# Mutating a helical minibinder against a HEPN domain-containing protein

A tyrosine projects from a helix of the target, with a second tyrosine and a lysine about one turn further along. The target is a HEPN domain-containing protein from Candidatus Lokiarchaeota archaeon, possibly a single domain of it, and the binder is a 77-residue minibinder. All structures and binding effects described here are computed, not measured.

Target sequence: MPSKEEITELAYRRYKSGESYEKSIWYLAYYTLKINKNIKNGGSIQPLETDNLILLLNDNINGSLLEPDEEEIRDLAENIYYEHPEKSKLHWFIAEKLLLLKEIEDILHSNQRV

Starting binder: SNEAVVRRAREIAKARGGKSSEELAREYGLNEEEEDLVFFALLAMQGRLSDAQFDALALRFLVIDREERAARRRRNQ

In silico complex, binder last:
Amino acid sequence: MPSKEEITELAYRRYKSGESYEKSIWYLAYYTLKINKNIKNGGSIQPLETDNLILLLNDNINGSLLEPDEEEIRDLAENIYYEHPEKSKLHWFIAEKLLLLKEIEDILHSNQRV
Amino acid sequence: SNEAVVRRAREIAKARGGKSSEELAREYGLNEEEEDLVFFALLAMQGRLSDAQFDALALRFLVIDREERAARRRRNQ
């Protein structure tokens, strides 16, 4: 589980990058769906709830993560947009998702042949 | 003082819930350093950082940011 310090640092960097509000929403939707698609039960887990990621990874992953469909990303991004989240909230959640994805990729590479 | 600057950023973030640090910077005439502190203060207002975590982070940020600005000025002389 990423530390609050790591999340804050990454969120700050994205804030300084000048990413547009709409693009930030798209990335949040993308990273959320990518995580959910690669866990058991196809996204039934809440994104920030578990320290036991290796137990949740889909058994079918063979060295690369599954990608969400563009239509799925668009649908979730639209739902997020209707919530009108404040920009720092977007940056925080994106940072969390990115760090979780990094942990998943590290586990996958550690267990690539098993 | 650094503590007063940090306290002001927290007060600004609390006073105008729902606005971004960029919007608050325009409304309050904040410089870049103050705007960045408001960004961190918004995270604390959202409960993502505790008050203690925010205070420590914000004070450390001010020290580091001012050192980087001073170093940049020396290189440009």

Each trial mutates the template, meaning the best binder so far, and is judged against it.

## Trial 1: Phe61→Asp

The Phe61→Asp change seems to hurt predicted binding badly. On binder helix 4, Phe61 only grazes target Tyr12, yet the Asp variant cannot be placed reliably on the target. The ring may provide nonpolar cover or support the binder's fold in a way that a small, charged side chain cannot. Phe61 stays.

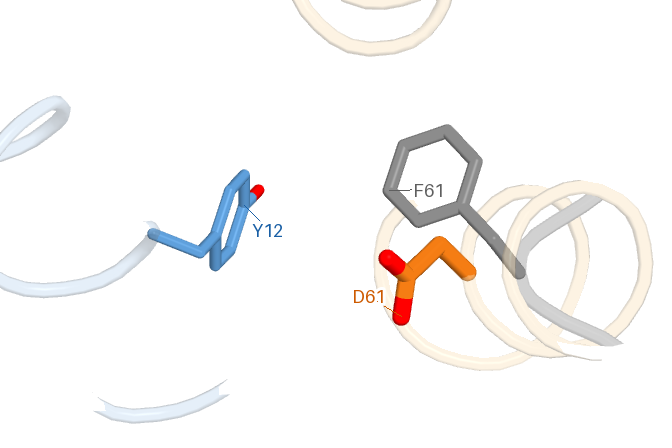
Phe61→Asp beside target Tyr12, with the old side chain in gray, the new one in orange and the target in blue. Dashes in these pictures mark polar contacts in a single prediction; the discussion ignores those that don't recur across predictions.

## Trial 2: Asp36→Phe

Applied to the template, Asp36→Phe strongly disfavors modelled binding. Asp36, on binder helix 3, lies against target Tyr12 and Lys16, hydrogen-bonding to the first and forming a salt bridge with the second. A phenyl ring can make neither bond, which may explain why the variant finds no dependable binding position. Asp36 stays.

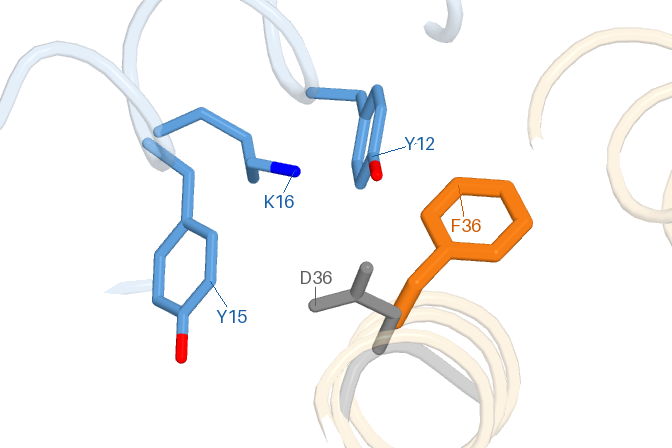
Asp36→Phe with target Tyr12, Tyr15 and Lys16.

## Trial 3: Leu49→Arg

Predicted affinity for Leu49→Arg: compromised. Leu49 sits in a binder loop and brushes target Thr8. With Arg, the arrangement of the complex becomes uncertain. A long, positive side chain may be unwelcome near target Lys4, and the mutation is dropped.

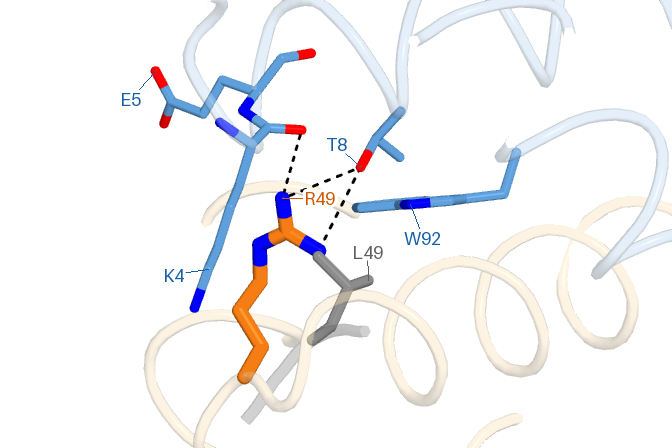
Leu49→Arg with target Lys4, Glu5, Thr8 and Trp92.

## Trial 4: Asp36→Trp

The Asp36→Trp variant loses much of its predicted affinity. As with Phe, no trustworthy complex emerges. The indole is bulky and uncharged, so losing the carboxylate that engages target Tyr12 and Lys16 is again a likely cause. The template is unchanged.

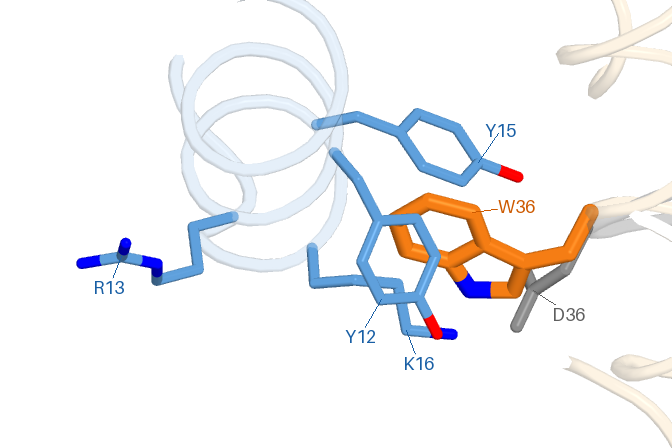
Asp36→Trp laid onto the template's pose, with target Tyr12, Arg13, Tyr15 and Lys16.

## Trial 5: Leu49→Thr

Logged Leu49→Thr. Computed affinity for the target: about the same. Thr brushes target Thr8 much as Leu does, but the binder shifts. Its Ser21 and Glu35 lose hydrogen bonds to target Tyr15, and its Asp36 loses the bond to target Tyr12. In exchange, Asp36 rests against and hydrogen-bonds to Tyr15, while binder Phe39 reaches target Lys87. These changes appear to cancel, and Leu49 stays.

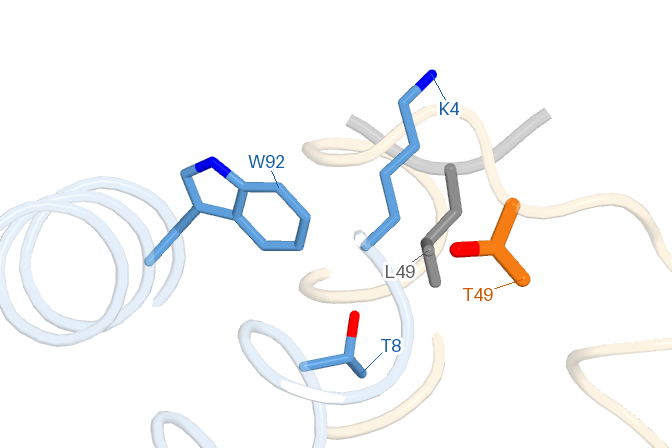
Leu49→Thr with target Lys4, Thr8 and Trp92.

## Trial 6: Gln53→Glu

The Gln53→Glu change seems to help predicted binding. On binder helix 4, Gln53 makes only glancing contact with target Lys4, whereas Glu forms a salt bridge with it. Binder Asp36 also gains a hydrogen bond to target Tyr15. Glu has nearly the shape of Gln, so the added negative charge is the probable source of the gain. This variant becomes the template.

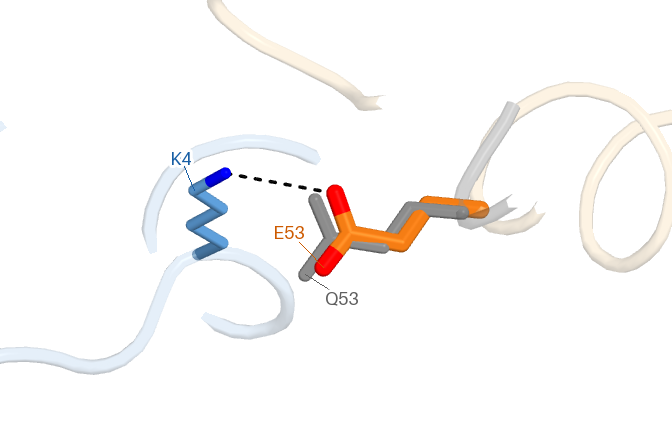
Gln53→Glu with target Lys4.

## Trial 7: Arg60→Tyr

Applied to the new template, Arg60→Tyr heavily disfavors computed binding. Arg60, on binder helix 4, only skims target Glu5, and the Tyr variant has no well-defined placement. Lost attraction to the target's acidic residues could contribute, but so faint a contact does not explain the size of the drop. Arg60 stays.

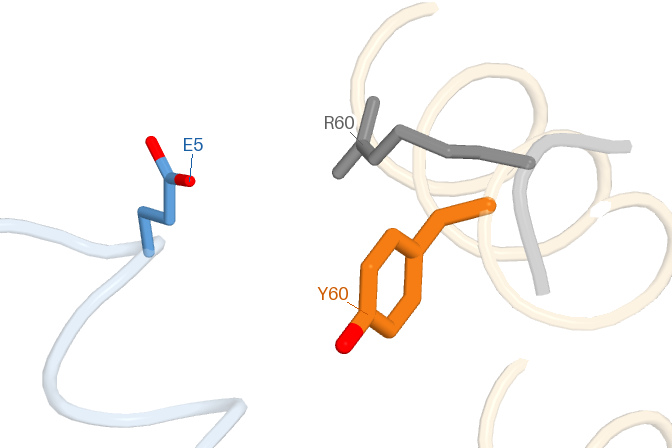
Arg60→Tyr laid onto the template's pose, with target Glu5.

## Trial 8: Leu49→Arg

Predicted affinity for Leu49→Arg, now with Glu53 in the binder: severely compromised. Leu's light contact with target Thr8 again gives way to an uncertain complex. Since Thr is tolerated in trial 5, the trouble probably lies in Arg's charge or length more than in the removal of Leu. The mutation is discarded.

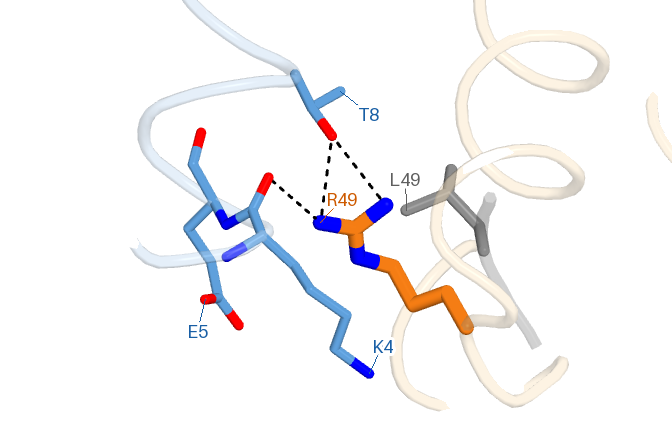
Leu49→Arg with target Lys4, Glu5 and Thr8.

## Trial 9: Asp36→Ile

The Asp36→Ile variant suffers a large loss of modelled affinity. Ile still leans on target Tyr12, but the hydrogen bonds to target Tyr12 and Tyr15 and the salt bridge to target Lys16 are gone. Binder Phe39 also leaves target His91, and a new backbone hydrogen bond between binder Glu22 and target Tyr15 does not make up the difference. Aromatic and aliphatic replacements alike fare poorly, suggesting that this position needs Asp's polar chemistry. Asp36 stays.

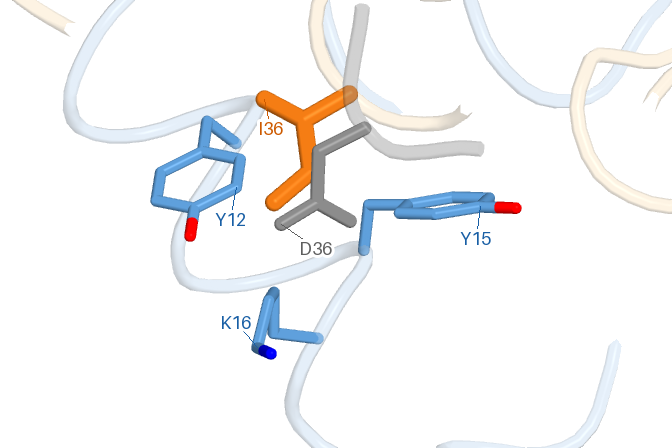
Asp36→Ile with target Tyr12, Tyr15 and Lys16.

## Trial 10: Ser21→Leu

Logged Ser21→Leu. Predicted affinity: worsened. On binder helix 2, Ser21 hydrogen-bonds to target Tyr15, while Leu offers only nonpolar contact with it. The neighboring salt bridge from binder Glu22 to target Lys87 also disappears. The new packing apparently does not repay these polar losses, so Ser21 stays.

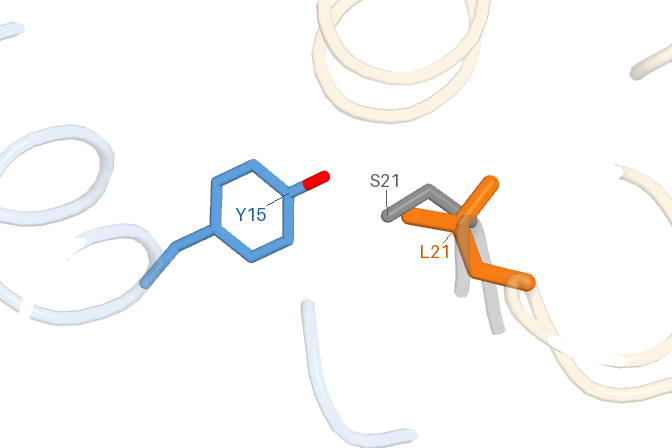
Ser21→Leu with target Tyr15.

## Trial 11: Leu43→Arg

The Leu43→Arg change is predicted to hurt binding severely. Leu43, on binder helix 3, nestles against target Ser88 and Trp92, and the Arg variant cannot be positioned with any certainty. Burying a long, charged side chain in this spot is probably too costly. Leu43 stays.

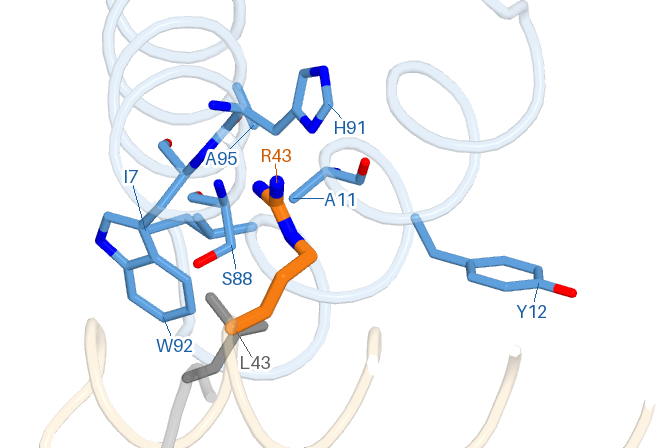
Leu43→Arg laid onto the template's pose, with target residues including Ala11, Tyr12, Ser88 and Trp92.

## Trial 12: Arg48→Trp

Applied to the template, Arg48→Trp disfavors predicted binding. Binder loop residue Arg48 lies against target Trp92 and Phe93, close to the like charge of target Lys89. Trp removes that repulsion, rests on all of these residues and keeps the backbone hydrogen bond to target Lys4. However, binder Gln46 loses its hydrogen bonds to target Glu86 and Ser88, which may outweigh the local benefit. Arg48 stays.

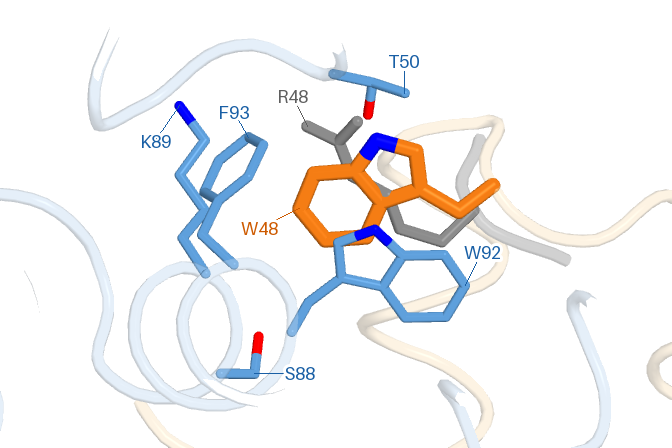
Arg48→Trp with target residues including Ser88, Lys89, Trp92 and Phe93.

## Trial 13: Glu22→Ile

Computed affinity for Glu22→Ile: compromised. Glu22, on binder helix 2, forms a salt bridge with target Lys87, whereas Ile merely grazes target Tyr15. The same bridge is lost in trial 10, which supports the idea that it helps this template. Glu22 stays.

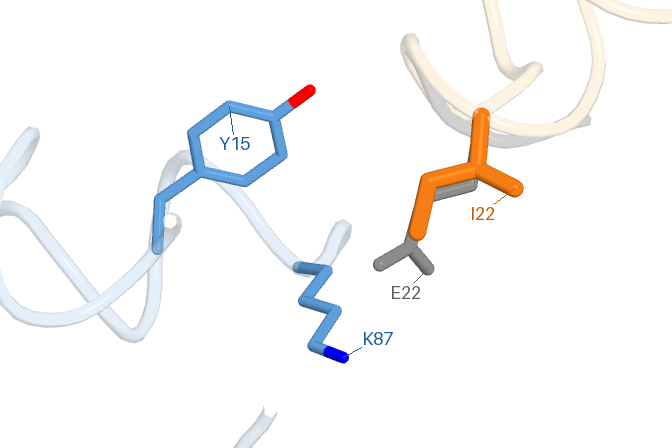
Glu22→Ile with target Tyr15 and Lys87.

## Trial 14: Ile64→Glu

The Ile64→Glu variant gains predicted affinity. Neither side chain at this position on binder helix 4 keeps a lasting contact with the target, so contacts do not explain the result. Glu may suit an exposed surface better, or attract the target's basic residues from a distance. The mutation joins Glu53 in the template.

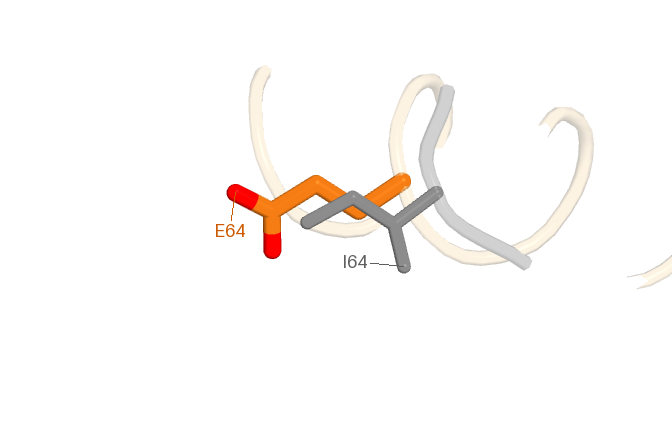
Ile64→Glu, with no target residue close enough to be drawn.

## Trial 15: Phe40→Leu

Logged Phe40→Leu. Modelled affinity: greatly improved. On binder helix 3, Phe40 presses against target Thr8 and Tyr12. Leu keeps only Tyr12, and the binder shifts so that its Asp36, Phe39 and Leu43 settle against target Tyr15, Lys87 and Ala11, respectively. Binder Ser21 and Glu35 give up hydrogen bonds to target Tyr15, and binder Glu32 loses its salt bridge to target Lys16. The smaller side chain plausibly lets helix 3 seat well enough to outweigh those losses. Leu40 is carried forward.

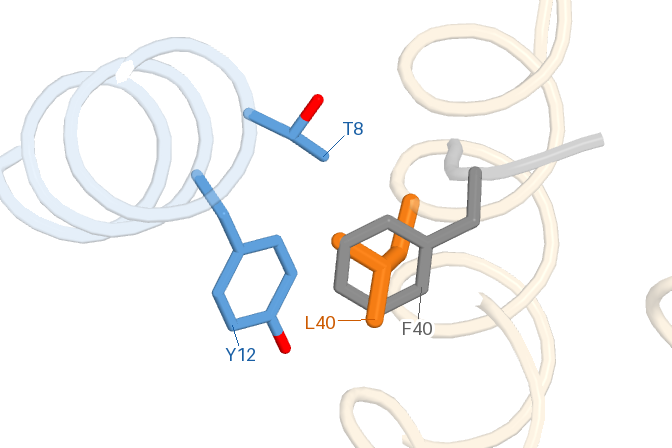
Phe40→Leu with target Thr8 and Tyr12.

## Trial 16: Leu43→Ile

The Leu43→Ile change seems to do little to predicted binding. Binder Leu43 now touches target Ala11, Tyr12, Ser88 and Trp92, and Ile trades Trp92 for target Thr8 while keeping the rest. Set beside the Arg result, this suggests that nonpolar character and size matter more here than branching. Leu43 stays.

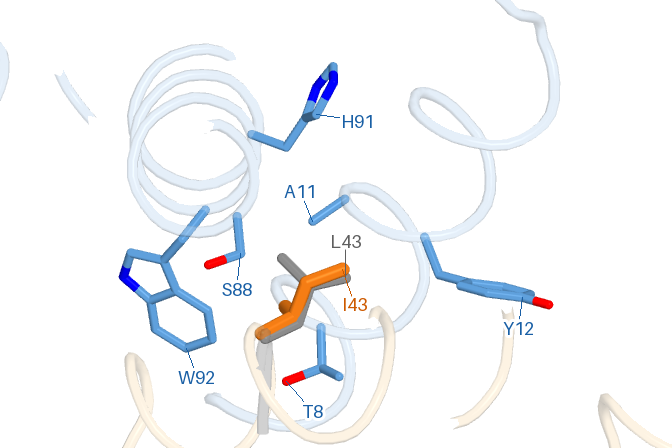
Leu43→Ile with target Thr8, Ala11, Tyr12, Ser88, His91 and Trp92.

## The resulting design

The best design is Phe40→Leu/Gln53→Glu/Ile64→Glu. It is predicted to bind far better than the starting binder, and its interface is modelled with confidence.

Final binder: SNEAVVRRAREIAKARGGKSSEELAREYGLNEEEEDLVFLALLAMQGRLSDAEFDALALRFLVEDREERAARRRRNQ

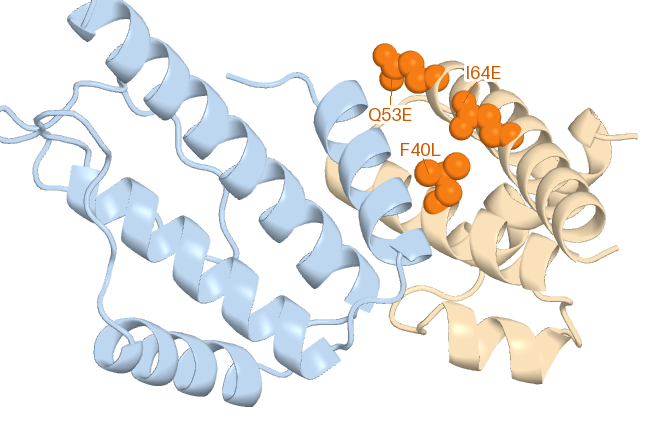
The whole final complex, with the target in pale blue, the binder in pale orange and the side chains of Phe40→Leu/Gln53→Glu/Ile64→Glu as orange spheres.

## What this target wants

The predictions favor an interface built around binder helix 3. Position 36 calls for Asp, which pairs with target Lys16 and lies against target Tyr12 and Tyr15. Medium-sized aliphatic side chains suit the adjoining surface, with Leu preferred to Phe at binder position 40, and Leu or Ile at 43. Binder Phe39 covers target Tyr15, Lys87, Ser88 and His91, and binder Gln46 meets target Lys89 and Trp92, though neither is tested by mutation.

On binder helix 4, the predictions favor complementary charges around an aromatic ring. In the final model, binder Glu53, Arg60, Glu64 and the untested Asp65 form salt bridges with target Lys4, Glu9, Arg13 and Lys16, respectively, although the Glu64 bridge is absent when that mutation first helps. Binder Phe61 rests on target Glu9, Tyr12 and Arg13.

The predictions disfavor hydrophobic replacements for binder Asp36, Arg at 43 or 49, Trp at 48, Tyr at 60 and Asp at 61. Nonpolar mutations at binder positions 21 and 22 also cost predicted affinity when tried, although neither position is among the final contacts. A faint contact is no assurance that a position is free to change.